Editing a nanobody against a Streptomyces acyl carrier protein

The surface covered by this nanobody is a stretch of helix and its neighboring loops on an acyl carrier protein from an unclassified Streptomyces. It mixes aromatic and aliphatic side chains with polar and charged ones. All structures and binding effects described here are inferred by computation, not observed in experiments.

Target sequence: MNDPGGFDPSALEVDEVKVNVYSAIHTVCDVRVELTESIRFEEDLQTDESVKRKVLREVGERLNISFNDSQEKDVRTVGDMVEAAKALQGR

Starting nanobody: QVQLQESGGGLVQPGGSLRLSCAASGSISNALFVGWYRQAPGKQREPVAISAGPDDPNYAEPVKGRFTISRDNAQNKVYLQMNSLKPEDTAVYYCWLQFGLDEPDSWGQGTQVTVSS

Residues are numbered sequentially along each chain, not by an antibody scheme. Each candidate is made from and compared with the reference, the best design so far, which is initially the starting nanobody.

1. Phe33Tyr + Trp96Thr + Gln98Tyr ranks worse. In the reference, all three positions meet target Phe7: Phe33 of CDR1 and Trp96 of CDR3 pack against it, while Gln98 hydrogen-bonds to its backbone. The candidate cannot be placed reliably on the target. Disturbing this aromatic cluster is a plausible cause, though no single edit can be blamed.

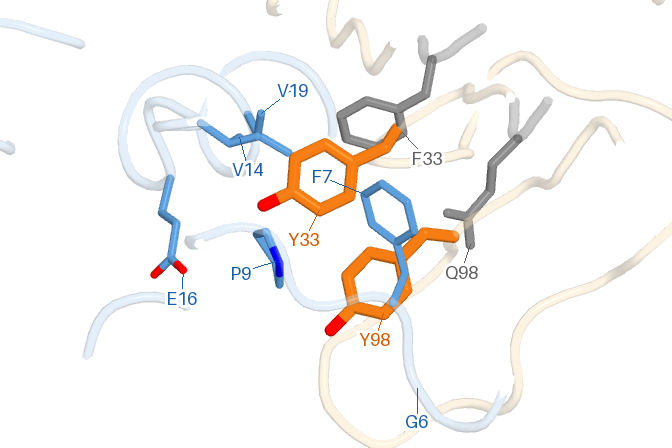
Phe33Tyr + Gln98Tyr, with old side chains in gray, new ones in orange, and target residues including Phe7 and Val19 in blue. These views use one predicted model apiece and draw its polar contacts as dashes; the text follows the consensus of the predictions, so the two can differ.

2. With Pro54Ala + Asn58Ser + Gly100Pro, predicted binding is weaker. In the reference's CDR2, Pro54 rests against target Tyr22, Leu35 and Thr36, and Asn58 hydrogen-bonds to the backbone of target Leu12. The new arrangement is uncertain, but smaller side chains may give up these contacts, and proline may restrict CDR3.

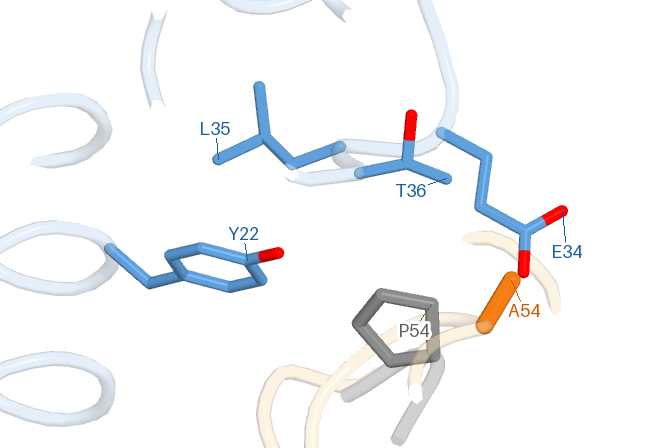
Pro54Ala beside target Tyr22, Glu34, Leu35 and Thr36.

3. Pro54Leu + Tyr59Arg is computed to be unfavorable. It replaces the compact CDR2 proline with a branched side chain and adds a charge where Tyr59 only grazes target Leu12. Without a dependable model of the complex, the two effects remain unresolved.

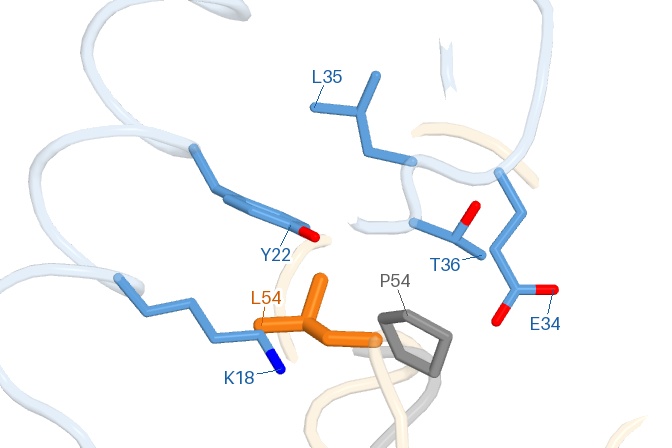
Pro54Leu with target Lys18, Tyr22 and Leu35.

4. Leu32Lys + Pro54Ala + Tyr59Arg ranks worse. Leu32 in CDR1 normally lies against target Tyr22 and Ser23, where a charged lysine might be costly to bury. That is only an inference, since two CDR2 edits accompany it and the candidate's position is uncertain.

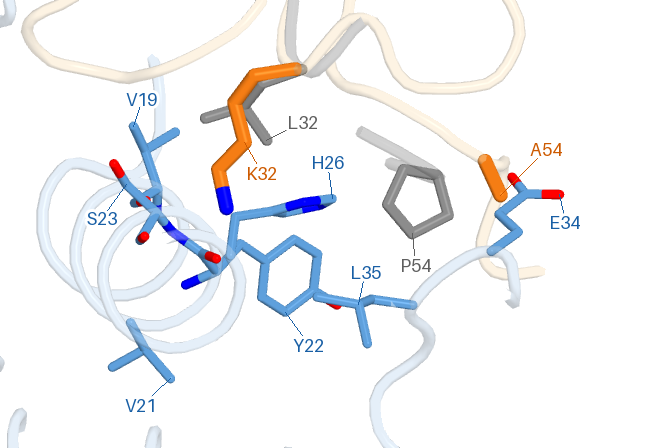
Leu32Lys + Pro54Ala near target Tyr22, Ser23 and Leu35, with the candidate overlaid on the reference pose.

5. Phe33Trp + Trp96Leu is expected to give a weaker binder. Of these two partners of target Phe7, one grows and the other loses its aromatic rings. No trustworthy pose emerges to show how they would repack.

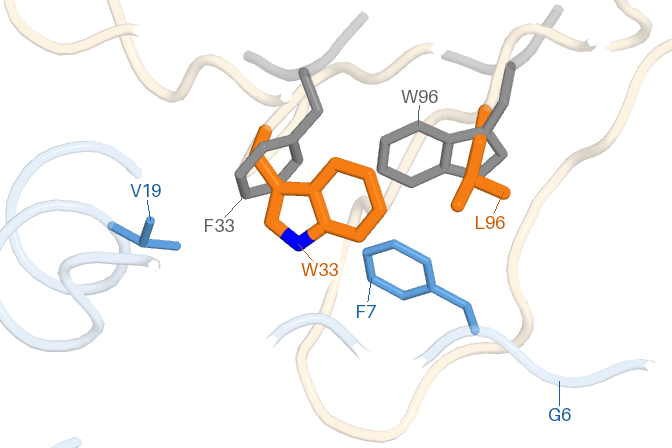
Phe33Trp + Trp96Leu around target Gly6, Phe7 and Val19.

6. Phe33Trp alone ranks about the same and is not kept. Tryptophan retains target Phe7 and Val19 and also reaches Val14. Binder Asp55 and Asp56 gain contacts, but Asn58 loses its hydrogen bond to target Leu12, so gains and losses may cancel. This tolerance suggests that the previous candidate suffers from Trp96Leu or from the pairing.

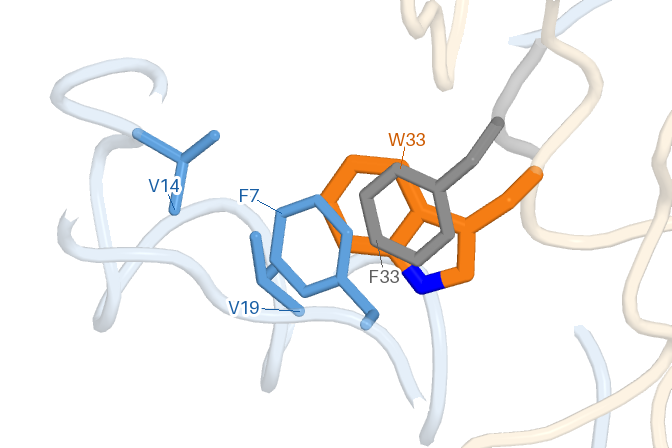
Phe33Trp with target Phe7, Val14 and Val19.

7. Tyr59Met + Trp96Tyr leaves predicted binding essentially unchanged, and the reference stays. Position 59 remains marginal to target Leu12, while Tyr96 only brushes target Gly6 and Phe7. Two new links may offset the looser packing: a backbone hydrogen bond from binder Asn30 to target His26, and a salt bridge from framework Arg71 to target Glu34.

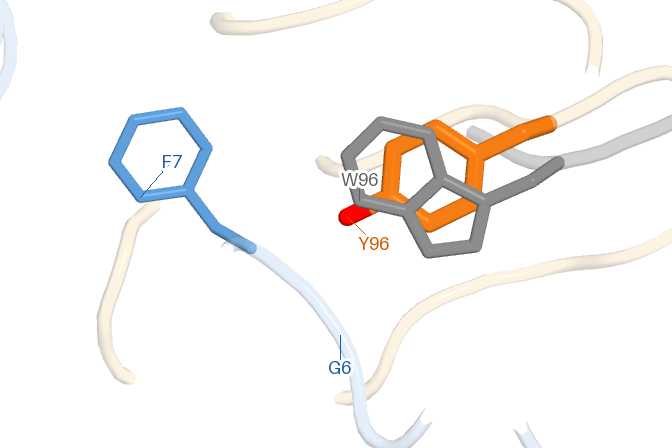
Trp96Tyr beside target Gly6 and Phe7.

8. For Pro54Tyr + Asp102Thr, predicted binding weakens. Threonine cannot preserve the salt bridge between CDR3 Asp102 and target Arg62, and tyrosine may crowd the space beside target Tyr22. The complex is too uncertain to confirm either explanation.

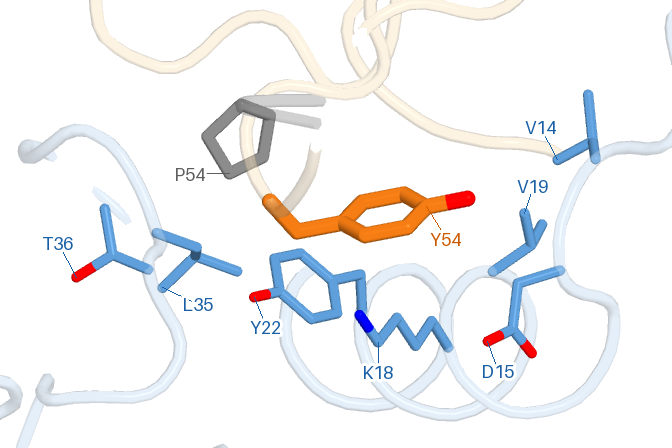
Pro54Tyr with target Lys18, Tyr22, Leu35 and Thr36.

9. Phe33Trp + Asp55Ile + Asp102Thr ranks worse, with no reliable placement. The edits remove the acidic partners of target Lys18 and Arg62, respectively binder Asp55 and Asp102. Because Phe33Trp is tolerated alone, losing these salt bridges is the likelier problem.

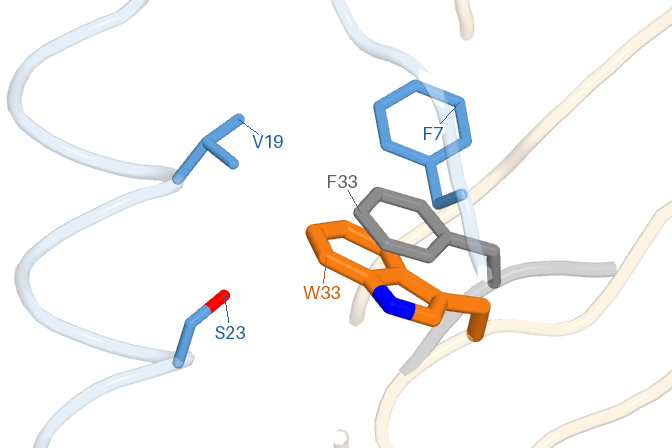
Phe33Trp near target Phe7, Val19 and Ser23.

10. Ala52Lys + Leu101Ile + Asp105Leu is computed to be unfavorable. Lysine brings bulk and charge close to target Val14 and Val19. Isoleucine reshapes a CDR3 side chain that lies along target Val19, Asn20 and Ser23, and leucine cannot reproduce Asp105's hydrogen bond to the backbone of target Gly6. Any of these could matter, as the new geometry is unresolved.

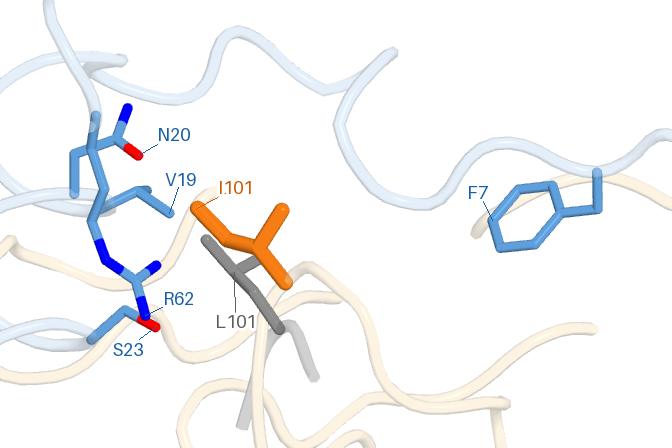
Leu101Ile with target Val19, Asn20 and Ser23.

11. With Gly53Ala, the modelled interface improves, and this candidate becomes the reference. The CDR2 glycine has no steady target contact, whereas alanine packs against target Tyr22. Its methyl group probably fills a small gap beside the ring, adding nonpolar contact with little bulk.

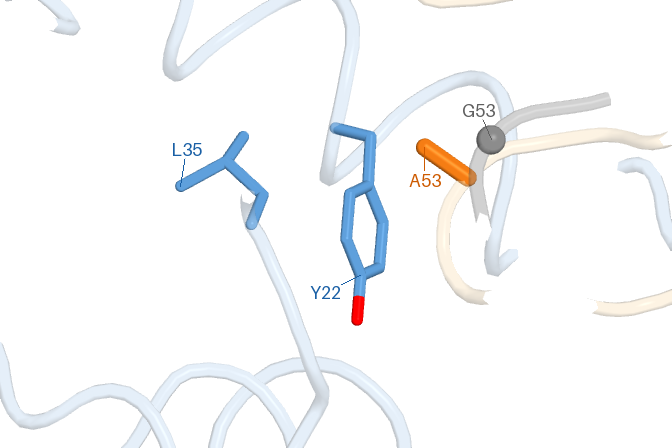
Gly53Ala beside target Tyr22 and Leu35.

12. Pro54Gly ranks about level with the new reference and is not adopted. Proline here only skims target Leu35 and Thr36, while glycine makes a backbone hydrogen bond to target Lys18. Binder Trp107 also reaches target Asn2. Losses may balance these gains: binder Leu32 leaves target Ser23, and binder Asp56 loses its salt bridge to Lys18.

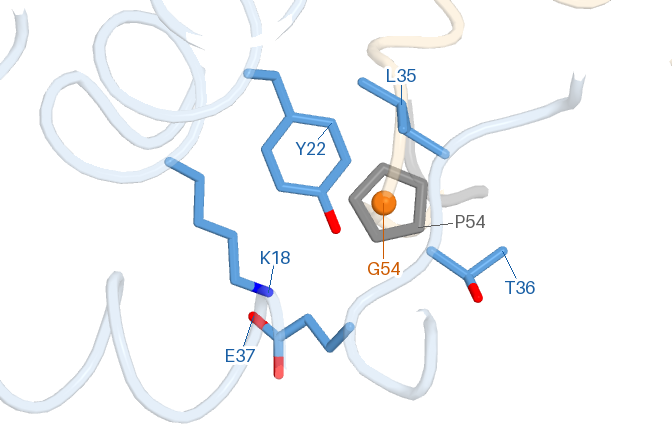
Pro54Gly with target Lys18, Leu35 and Thr36.

13. Ala53His + Trp96Phe + Glu103Leu is expected to bind more weakly. Histidine may be too large for alanine's place against target Tyr22, and phenylalanine offers target Phe7 less surface. Binder Glu103 has no stable contact to lose. These readings are tentative because the candidate finds no convincing pose.

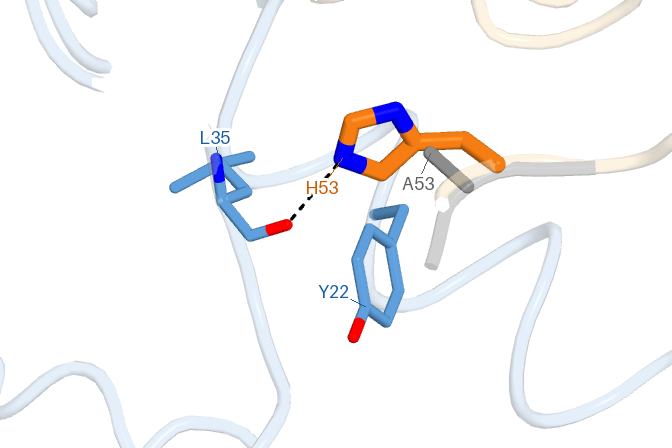
Ala53His near target Tyr22 and Leu35.

14. Ala53Val + Pro54Thr ranks worse. Both new side chains branch close to the backbone, which may crowd CDR2 where it meets target Tyr22 and approaches Leu35 and Thr36. Their actual contacts cannot be assigned with confidence.

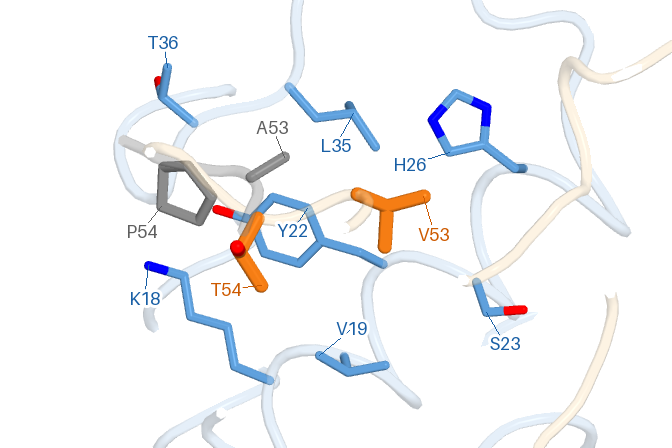
Ala53Val + Pro54Thr with target Tyr22, Leu35 and Thr36.

15. For Gln98Arg + Phe99Tyr + Gly100Asp, predicted binding is stronger, and all three CDR3 edits join the reference. Two glancing contacts become hydrogen bonds: Arg98 to the backbone of target Gly6, and Asp100 to target Ser23. Position 99 has no steady contact before or after. The new bonds plausibly outweigh the lost packing of binder Ile50 and Trp96 against target Phe7, although no edit is tested separately.

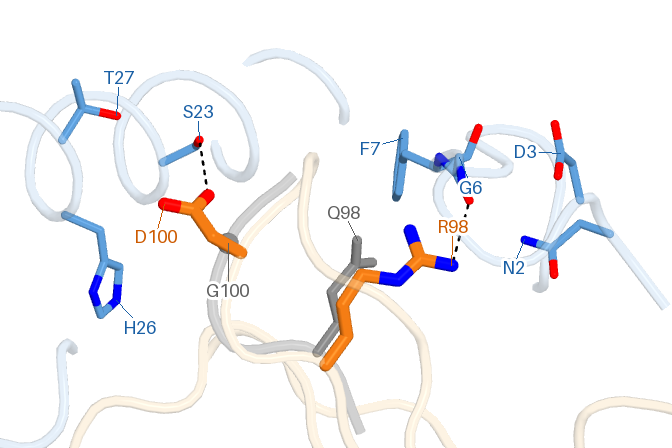
Gln98Arg + Gly100Asp with target Gly6, Phe7 and Ser23.

16. With Pro54Gly on this reference, the modelled interface deteriorates. Proline now packs against target Glu34 and Thr36, and glycine trades that for a hydrogen bond between its backbone and that of target Leu35. Binder Asp56 also loses its salt bridge to target Lys18. New packing of binder Asp55 against Lys18, and of Arg98 against target Gly6, apparently does not compensate.

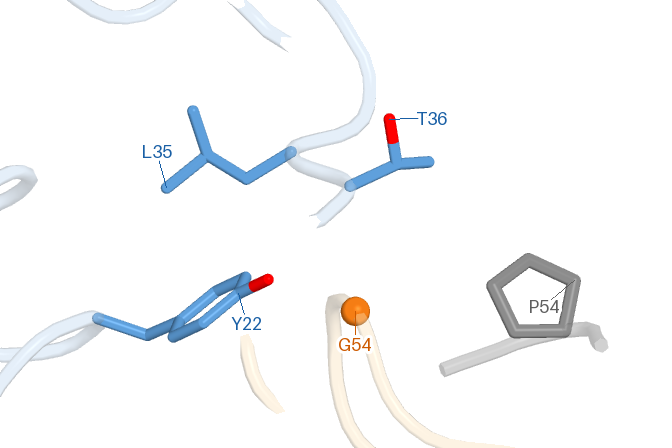
Pro54Gly near target Tyr22, Leu35 and Thr36, with the old binder overlaid on the new pose.

17. Pro54Gly + Pro57Ile ranks far better and becomes the reference. Gly54 gives up proline's packing for a backbone hydrogen bond to target Lys18. Binder Asp56 exchanges its Lys18 salt bridge for packing against target Asp15 and a hydrogen bond to that residue's backbone, while binder Ser29 meets target Glu34. Only Pro57Ile separates this candidate from the previous one, yet neither residue at 57 steadily touches the target. The effect is probably indirect, perhaps because removing both prolines lets CDR2 settle differently.

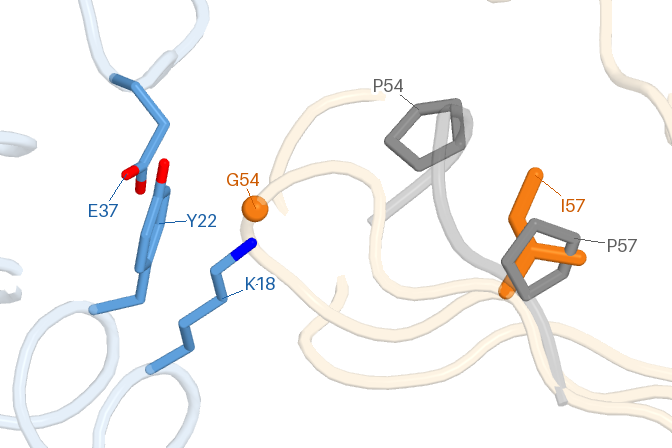
Pro54Gly + Pro57Ile near target Lys18, Tyr22 and Glu37, with the old binder overlaid on the new pose.

The best design overall is candidate 17, which carries Gly53Ala + Pro54Gly + Pro57Ile + Gln98Arg + Phe99Tyr + Gly100Asp. It ranks far better than the starting nanobody, and its interface is predicted with confidence.

Final sequence: QVQLQESGGGLVQPGGSLRLSCAASGSISNALFVGWYRQAPGKQREPVAISAAGDDINYAEPVKGRFTISRDNAQNKVYLQMNSLKPEDTAVYYCWLRYDLDEPDSWGQGTQVTVSS

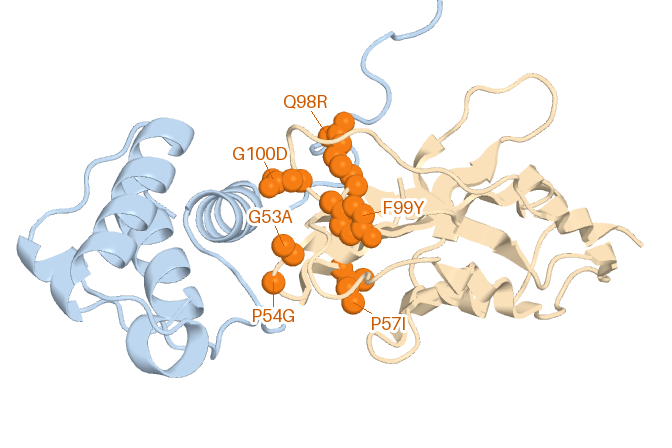
The final complex, with the target in pale blue, the binder in pale orange, and side chains that differ from the start as orange spheres.

Against this target, the predictions favor a nonpolar core. Binder Tyr37, Ile50 and Trp96 cover target Phe7, while binder Pro47, Ile50 and Asn58 cover target Leu12. Target Val14 and Val19 take binder Phe33, assisted by Ala52 and Leu101 respectively, and target Tyr22 takes binder Leu32 and Ala53. Aromatic residues appear to suit positions 33 and 96, and a small alanine at 53 is the clearest single gain.

Around that core, they favor hydrogen bonds: binder Gly54 to target Lys18, Asp56 to the backbone of target Asp15, Asp100 to target Ser23, Asn73 to target Glu34, and Asn30 to the backbones of target Val33 and Leu35. Glycine at 54 is favored only alongside Ile57. The CDR3 edits are supported as a group, and Arg98's hydrogen bond is not among the final contacts.

The predictions disfavor combinations that put larger side chains at 52 to 54, lysine at 32 or a nonaromatic residue at 96, or that remove the aspartates at 55, 102 or 105. These cautions come from candidates with several edits, so they are less certain for any one position.